# Design review of an antibody Fv against a cupin type-2 domain protein

The binder covers a patch of exposed strands and neighbouring loops on a cupin type-2 domain-containing protein from Pseudomonadota. This surface offers backbone hydrogen-bonding groups along with charged, aromatic and aliphatic side chains. All structures and binding effects described here are computed estimates, and confirming them would take experiments.

Target sequence: MKEGKRELRLEGIQSETVMDGADMRARVYTLAAGQRIPWHYHSKIADAFFCLDGPMVVETRAPGAKHLLHAGDRCTVPPMTAHCVYGANDGSCKYLILQGVGEYDNHAVGG

Starting design: VH: EVQLVESGGGLVQPGGSLRLSCAASGFTLSDYLMHWVRQAPGKGLEWVASIFASGSGTSYADSVKGRFTISADTSKNTAYLQMNSLRAEDTAVYYCARDLFAGSFGIVIGGMAYWGQGTLVTVSS VL: DIQMTQSPSSLSASVGDRVTITCRASQSNIDSSLAWYQQKPGKAPKLLIYSDEYRLSGVPSRFSGSRSGTDFTLTISSLQPEDFATYYCQQDDLGESWTFGQGTKVELK

Predicted structure:
Amino acid sequence: MKEGKRELRLEGIQSETVMDGADMRARVYTLAAGQRIPWHYHSKIADAFFCLDGPMVVETRAPGAKHLLHAGDRCTVPPMTAHCVYGANDGSCKYLILQGVGEYDNHAVGG
Amino acid sequence: EVQLVESGGGLVQPGGSLRLSCAASGFTLSDYLMHWVRQAPGKGLEWVASIFASGSGTSYADSVKGRFTISADTSKNTAYLQMNSLRAEDTAVYYCARDLFAGSFGIVIGGMAYWGQGTLVTVSS
Amino acid sequence: DIQMTQSPSSLSASVGDRVTITCRASQSNIDSSLAWYQQKPGKAPKLLIYSDEYRLSGVPSRFSGSRSGTDFTLTISSLQPEDFATYYCQQDDLGESWTFGQGTKVELK
Repeated sequence: MKEGKRELRLEGIQSETVMDGADMRARVYTLAAGQRIPWHYHSKIADAFFCLDGPMVVETRAPGAKHLLHAGDRCTVPPMTAHCVYGANDGSCKYLILQGVGEYDNHAVGG
Repeated sequence: EVQLVESGGGLVQPGGSLRLSCAASGFTLSDYLMHWVRQAPGKGLEWVASIFASGSGTSYADSVKGRFTISADTSKNTAYLQMNSLRAEDTAVYYCARDLFAGSFGIVIGGMAYWGQGTLVTVSS
Repeated sequence: DIQMTQSPSSLSASVGDRVTITCRASQSNIDSSLAWYQQKPGKAPKLLIYSDEYRLSGVPSRFSGSRSGTDFTLTISSLQPEDFATYYCQQDDLGESWTFGQGTKVELK
């Protein structure tokens, strides 16, 4: 299991690097049916999600909210907010994520 | 302070039509998922319809599909429920409710945190 | 639409009692979440618990919610005089519907 500032390892999840900068990065992720981004948070950066092919869910803790995104929808998860990402009803989805501004880290949490 | 005020209830004959209004203040209506929920006299709560006015999201209970239309006028900060082909079983107090979380660029689901006082609709011959 | 079966339909309890109310969803939808509402006669419902277990700000800590699969529970750890009311669960089916249970009336014994 990875803890702290280590890079999130997304075994079996298709990703595409769009851009890398000094203090932010942009990725496109494709989640197959049943795939999920596990619960985690970032200490310094926000995640901005842009749905390309949905519906998808970005689920948070504190507050316990479900962001339901269709293609063209978006949401932002601030630092220190645990979240998890999946296609609605165990379906597939595809999204652009902007991560920044600041140093990337990943803190896995249970759930 | 968040306030929701329903209006437009009244007595109507079966087969008739009625439009309910939910005037919102203290928040921008189009930022939130808005709901209509009804309660027949002496009965439990029944969800009727929901709208997210910043998108194209509407949903309806099976019991009202094809007869009721939920809509919003963002310039008046008001949601509406157009009720057509009314039946006796539509008799209820109709509540407007706002969901807990803002979601300007997508729906955010939490729970129906703010409710109006309700408006009575009676469908009787 | 998912059916919500709430039990019991009514119960009688004394001040200080632990009260447990259960809702069961007709299908396993792991992505849905459940809310709990309190309603007193002549009043609009009041949200207590959202997203299965989160207590709305201002709701007393004696109220708690939990989930196990398709079974959802509201617990009042020590019933107070103001808690005599009807309680409803409601699930969201990820925005497709917002189905309420039939309600549980909690009455003074």

Binder residues are labelled VH or VL, and unlabelled residues belong to the target. Numbering runs sequentially along each chain rather than following an antibody scheme.

In the starting model, CDR-H3 pairs its backbone with the target's: VH I109 with K66, VH I107 with L68 and VH F105 with R74. VH F101 rests against P63 and A65, while VL Y50, VL S51 and VL Y54 gather around G64. Each variant is made from, and compared with, the best design so far, called the parent sequence.

Variant 1. VH G57R and VL I30Q together are predicted to be helpful. The CDR-H2 glycine has no lasting target contact, whereas arginine reaches H70 and lies against it. In CDR-L1, isoleucine grazes R36 and D90, and glutamine grazes only R36. The added H70 contact is a plausible source of the gain, though a polar residue may also suit the charged surroundings of VL 30. Both replacements enter the parent sequence.

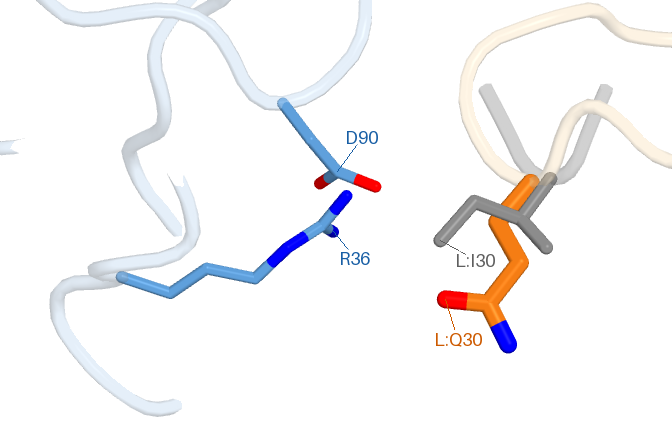
VL I30Q beside R36 and D90, with the old side chain gray, the new one orange and target residues blue, as in all close-ups. Only one of the repeated predictions is pictured each time, with dashes for its possible hydrogen bonds; only those that persist from model to model count as bonds in the text.

Variant 2. With VH R57P and VH V108L, predicted affinity falls sharply. The parent's arginine lies against H70 and its CDR-H3 valine against H67, but the variant cannot be placed reliably on the target. Proline may distort CDR-H2, or leucine may fit poorly between two residues that pair with the target's backbone. Neither replacement is kept.

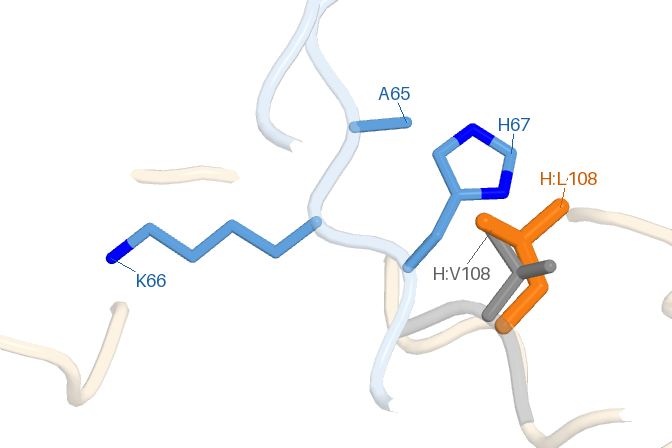
VH V108L with target residues A65, K66 and H67.

Variant 3. Combining VH R57Y with VL Y50N is expected to give a much weaker binder. No dependable binding arrangement emerges, so the new contacts are unknown. Tyrosine removes the positive charge beside H70, and asparagine removes a framework ring that covers G64. Glycine leaves its backbone exposed for a flat ring to rest on, so that loss could matter. The parent sequence stays.

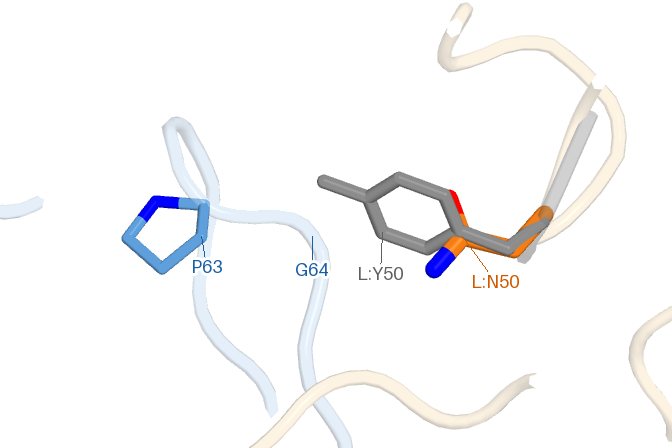
VL Y50N near P63 and G64, with the variant laid onto the earlier design's pose.

Variant 4. The predicted effect of VH V108T with VL D31L is strongly negative. Threonine stays against H67 and adds a hydrogen bond to it. Leucine retains the backbone hydrogen bond to K66 and contacts Y86, N89 and D90, but gives up the aspartate's salt bridge with R36. Elsewhere, VH R57 gains a salt bridge with D73, and VL R67 comes close to the like-charged K66. Losing the R36 pairing may outweigh relief of the repulsion between VL D31 and D90, although threonine could also contribute. Both are discarded.

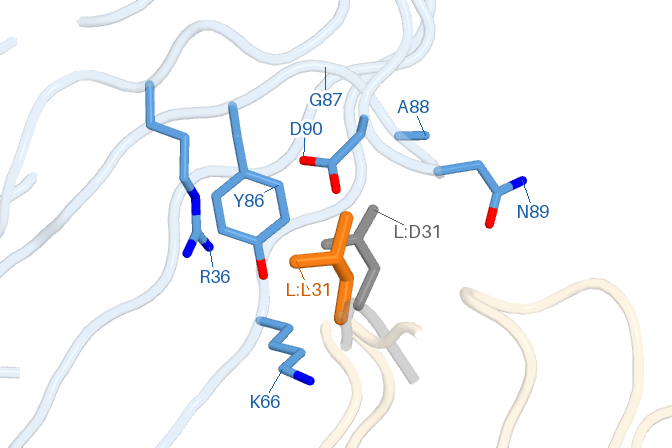
VL D31L among target residues R36, K66, Y86, N89 and D90.

Variant 5. Predicted affinity rises with the single replacement VL L94V. Leucine at this CDR-L3 position sits against V57 and A88, while valine only brushes V57 and L68. Reduced contact does not readily explain a gain; perhaps the shorter, branched side chain lets the loop settle more comfortably. Valine is carried forward.

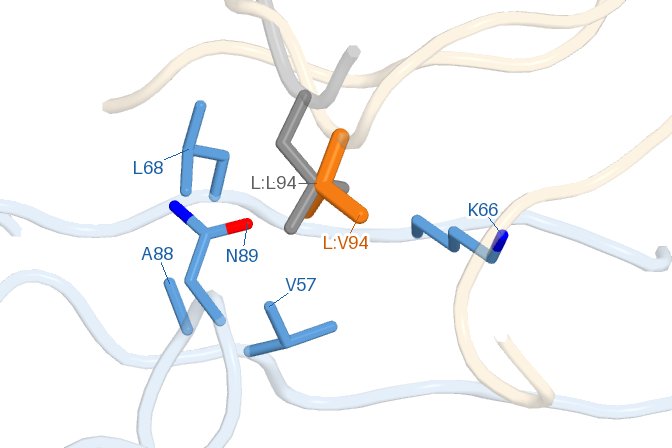
VL L94V with target residues V57, K66, L68, A88 and N89.

Variant 6. VH F105Y is predicted to be harmless, with no clear gain. Both rings lie against R74, and the backbone hydrogen bond to that residue persists. An aromatic face suits arginine's flat, charged end, and the added hydroxyl appears to contribute little. The parent sequence keeps phenylalanine.

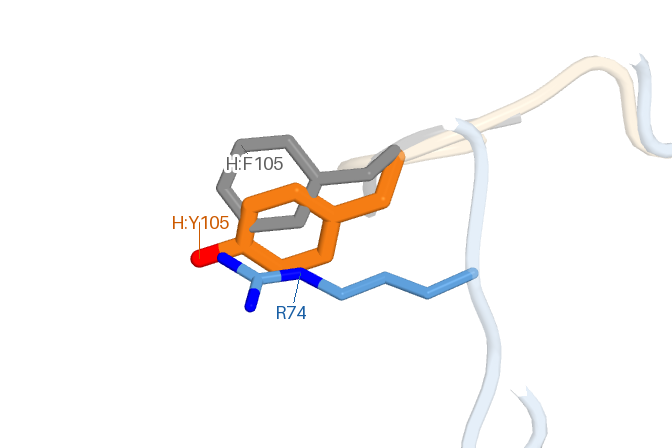
VH F105Y next to target residue R74.

Variant 7. VL Q30D is expected to make a weaker binder. Like glutamine, aspartate makes only glancing contact with R36 and forms no salt bridge, so the contacts leave the result unexplained. An extra negative charge beside VL D31, in the neighbourhood of D90, may be unfavourable. Glutamine remains.

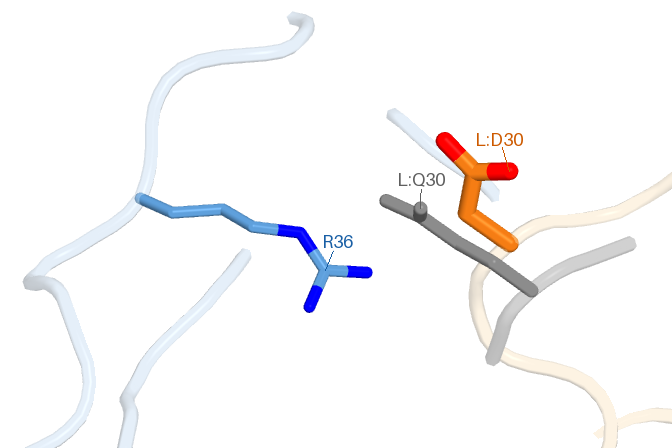
VL Q30D next to target residue R36.

Variant 8. Together, VH I107P and VL V94G are predicted to be very harmful. The model no longer settles on a credible complex. In the parent, VH I107 meets L68 through both its side chain and a backbone hydrogen bond, and proline, lacking an amide hydrogen, is poorly suited to such pairing. Glycine removes the light contact with V57 and L68 and may loosen CDR-L3. Either could be responsible, and neither is retained.

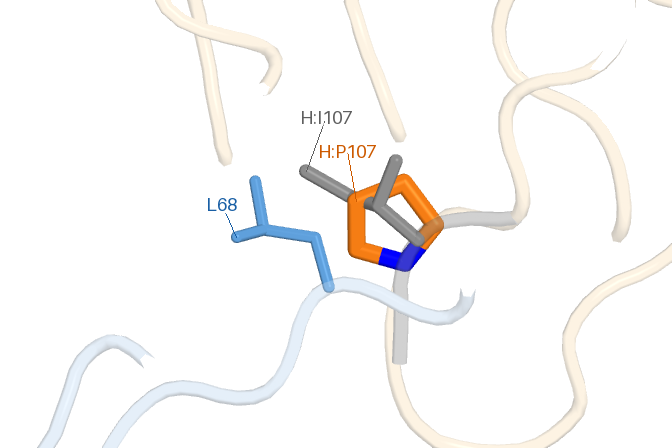
VH I107P next to target residue L68.

Variant 9. For VH I109V with VL Y54S, the predicted effect is negative and large. Valine preserves the backbone hydrogen bond to K66. Serine scarcely reaches G64, which the CDR-L2 tyrosine covers, and VL S51 loses its hydrogen bond to the G64 backbone. This suggests a weakened hold on that loop, though the smaller side chain at VH 109 may share the cost. The parent sequence is unchanged.

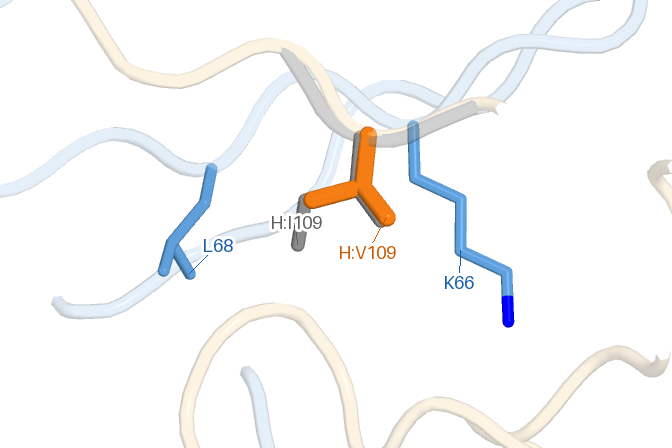
VH I109V with target residues K66 and L68.

Variant 10. VH G55R paired with VL D93N is expected to produce a stronger binder. Where glycine has no steady contact, arginine forms a salt bridge with D73 and a hydrogen bond to the G72 backbone. VL 93 only skims N89 as either aspartate or asparagine, but VL E96 gains a hydrogen bond to N89. The arginine offers the most direct explanation, although removing a charge from CDR-L3 may help too. Both replacements join the parent sequence.

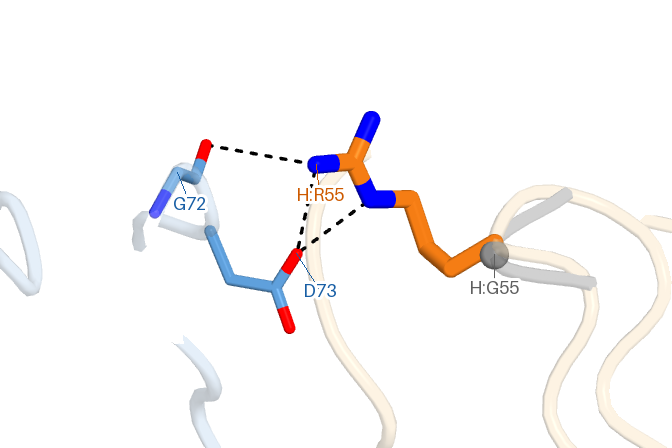
VH G55R with target residues G72 and D73.

Variant 11. Predicted affinity falls when VH F105W accompanies VL D92L. Tryptophan keeps the ring contact and backbone bond with R74. Leucine loses the aspartate's salt bridge with K66 and finds no stable partner. The hydrogen bonds from VL S33 to K66 and from VL E96 to N89 also disappear. New contacts of VL D31 with the N89 backbone, VL V94 with V57 and VL E96 with L68 apparently fail to compensate. Stripping K66 of polar partners is the likelier cause, but tryptophan is not tested alone. Both are dropped.

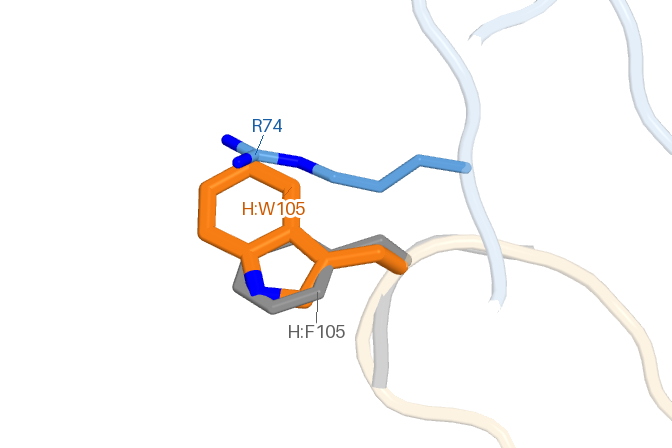
VH F105W next to target residue R74.

Variant 12. VL E96H leaves predicted affinity about the same. Histidine maintains the hydrogen bond to N89 and also rests against it. Since N89 is neutral, a hydrogen-bonding partner seems to suffice without a negative charge. Glutamate stays in the parent sequence.

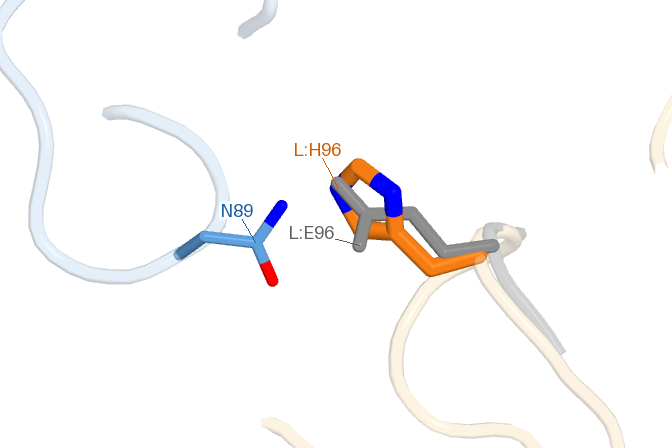
VL E96H next to target residue N89.

Variant 13. The pair VH R55K and VH R57K is predicted to be severely harmful. Lysine at VH 55 keeps the D73 salt bridge but loses the hydrogen bond to G72, and lysine at VH 57 still contacts H70. Charge alone therefore seems insufficient: arginine's broad guanidinium group can bond to several partners and lie flat against a ring. The share of each position is unresolved, and both arginines are retained.

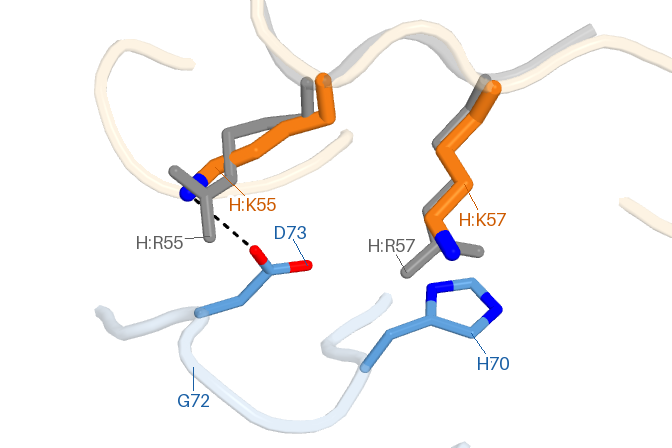
VH R55K and VH R57K with target residues H70, G72 and D73.

Variant 14. With VH R57V and VL E96Q, predicted affinity drops steeply. Valine has no lasting contact with H70, while glutamine preserves the N89 hydrogen bond. VH R55 also loses its bond to G72, and VH I109 its contact with L68, although VL Y54 gains contacts with R61 and A62. Because histidine is tolerated at VL 96, losing the arginine is the more probable cause. Neither replacement is adopted.

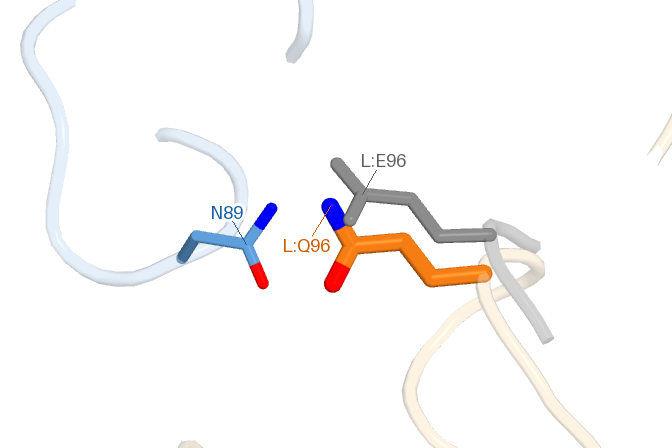
VL E96Q next to target residue N89.

The best design overall is variant 10, which carries VH G55R, VH G57R, VL I30Q, VL D93N and VL L94V. It is predicted to bind much more strongly than the starting design, and its interface is modelled with confidence.

Final design: VH: EVQLVESGGGLVQPGGSLRLSCAASGFTLSDYLMHWVRQAPGKGLEWVASIFASRSRTSYADSVKGRFTISADTSKNTAYLQMNSLRAEDTAVYYCARDLFAGSFGIVIGGMAYWGQGTLVTVSS VL: DIQMTQSPSSLSASVGDRVTITCRASQSNQDSSLAWYQQKPGKAPKLLIYSDEYRLSGVPSRFSGSRSGTDFTLTISSLQPEDFATYYCQQDNVGESWTFGQGTKVELK

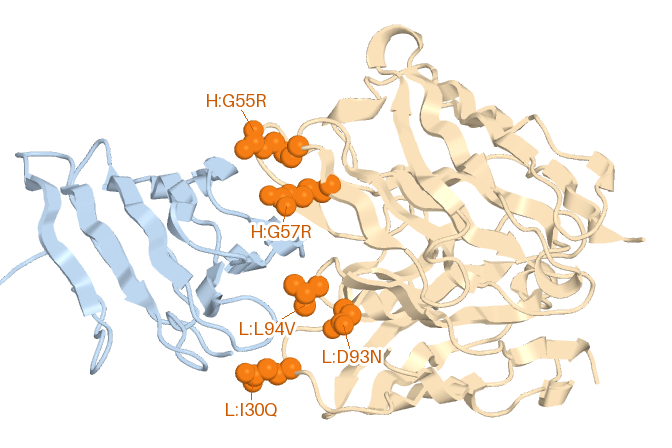
The whole final complex, with the target pale blue, the binder pale orange and side chains that differ from the start as orange spheres.

The predictions favor a CDR-H3 that pairs its backbone with K66, L68 and R74, with branched hydrophobic residues at VH 107–109, phenylalanine at VH 101 against P63 and A65, and phenylalanine or tyrosine at VH 105. Around this core, they favor arginines at VH 55 and VH 57 facing G72, D73 and H70, aspartates at VL 31 and VL 92 for R36 and K66, and tyrosines at VL 50 and VL 54 over G64. Valine is preferred to leucine at VL 94, and either glutamate or histidine at VL 96 serves N89.

They disfavor aspartate at VL 30. Since the evidence otherwise comes from paired replacements, they argue more tentatively against exchanging the CDR-H2 arginines, even for lysines, placing proline in the paired stretch of CDR-H3, shrinking the rings over G64, or trading the salt-bridging aspartates for leucine.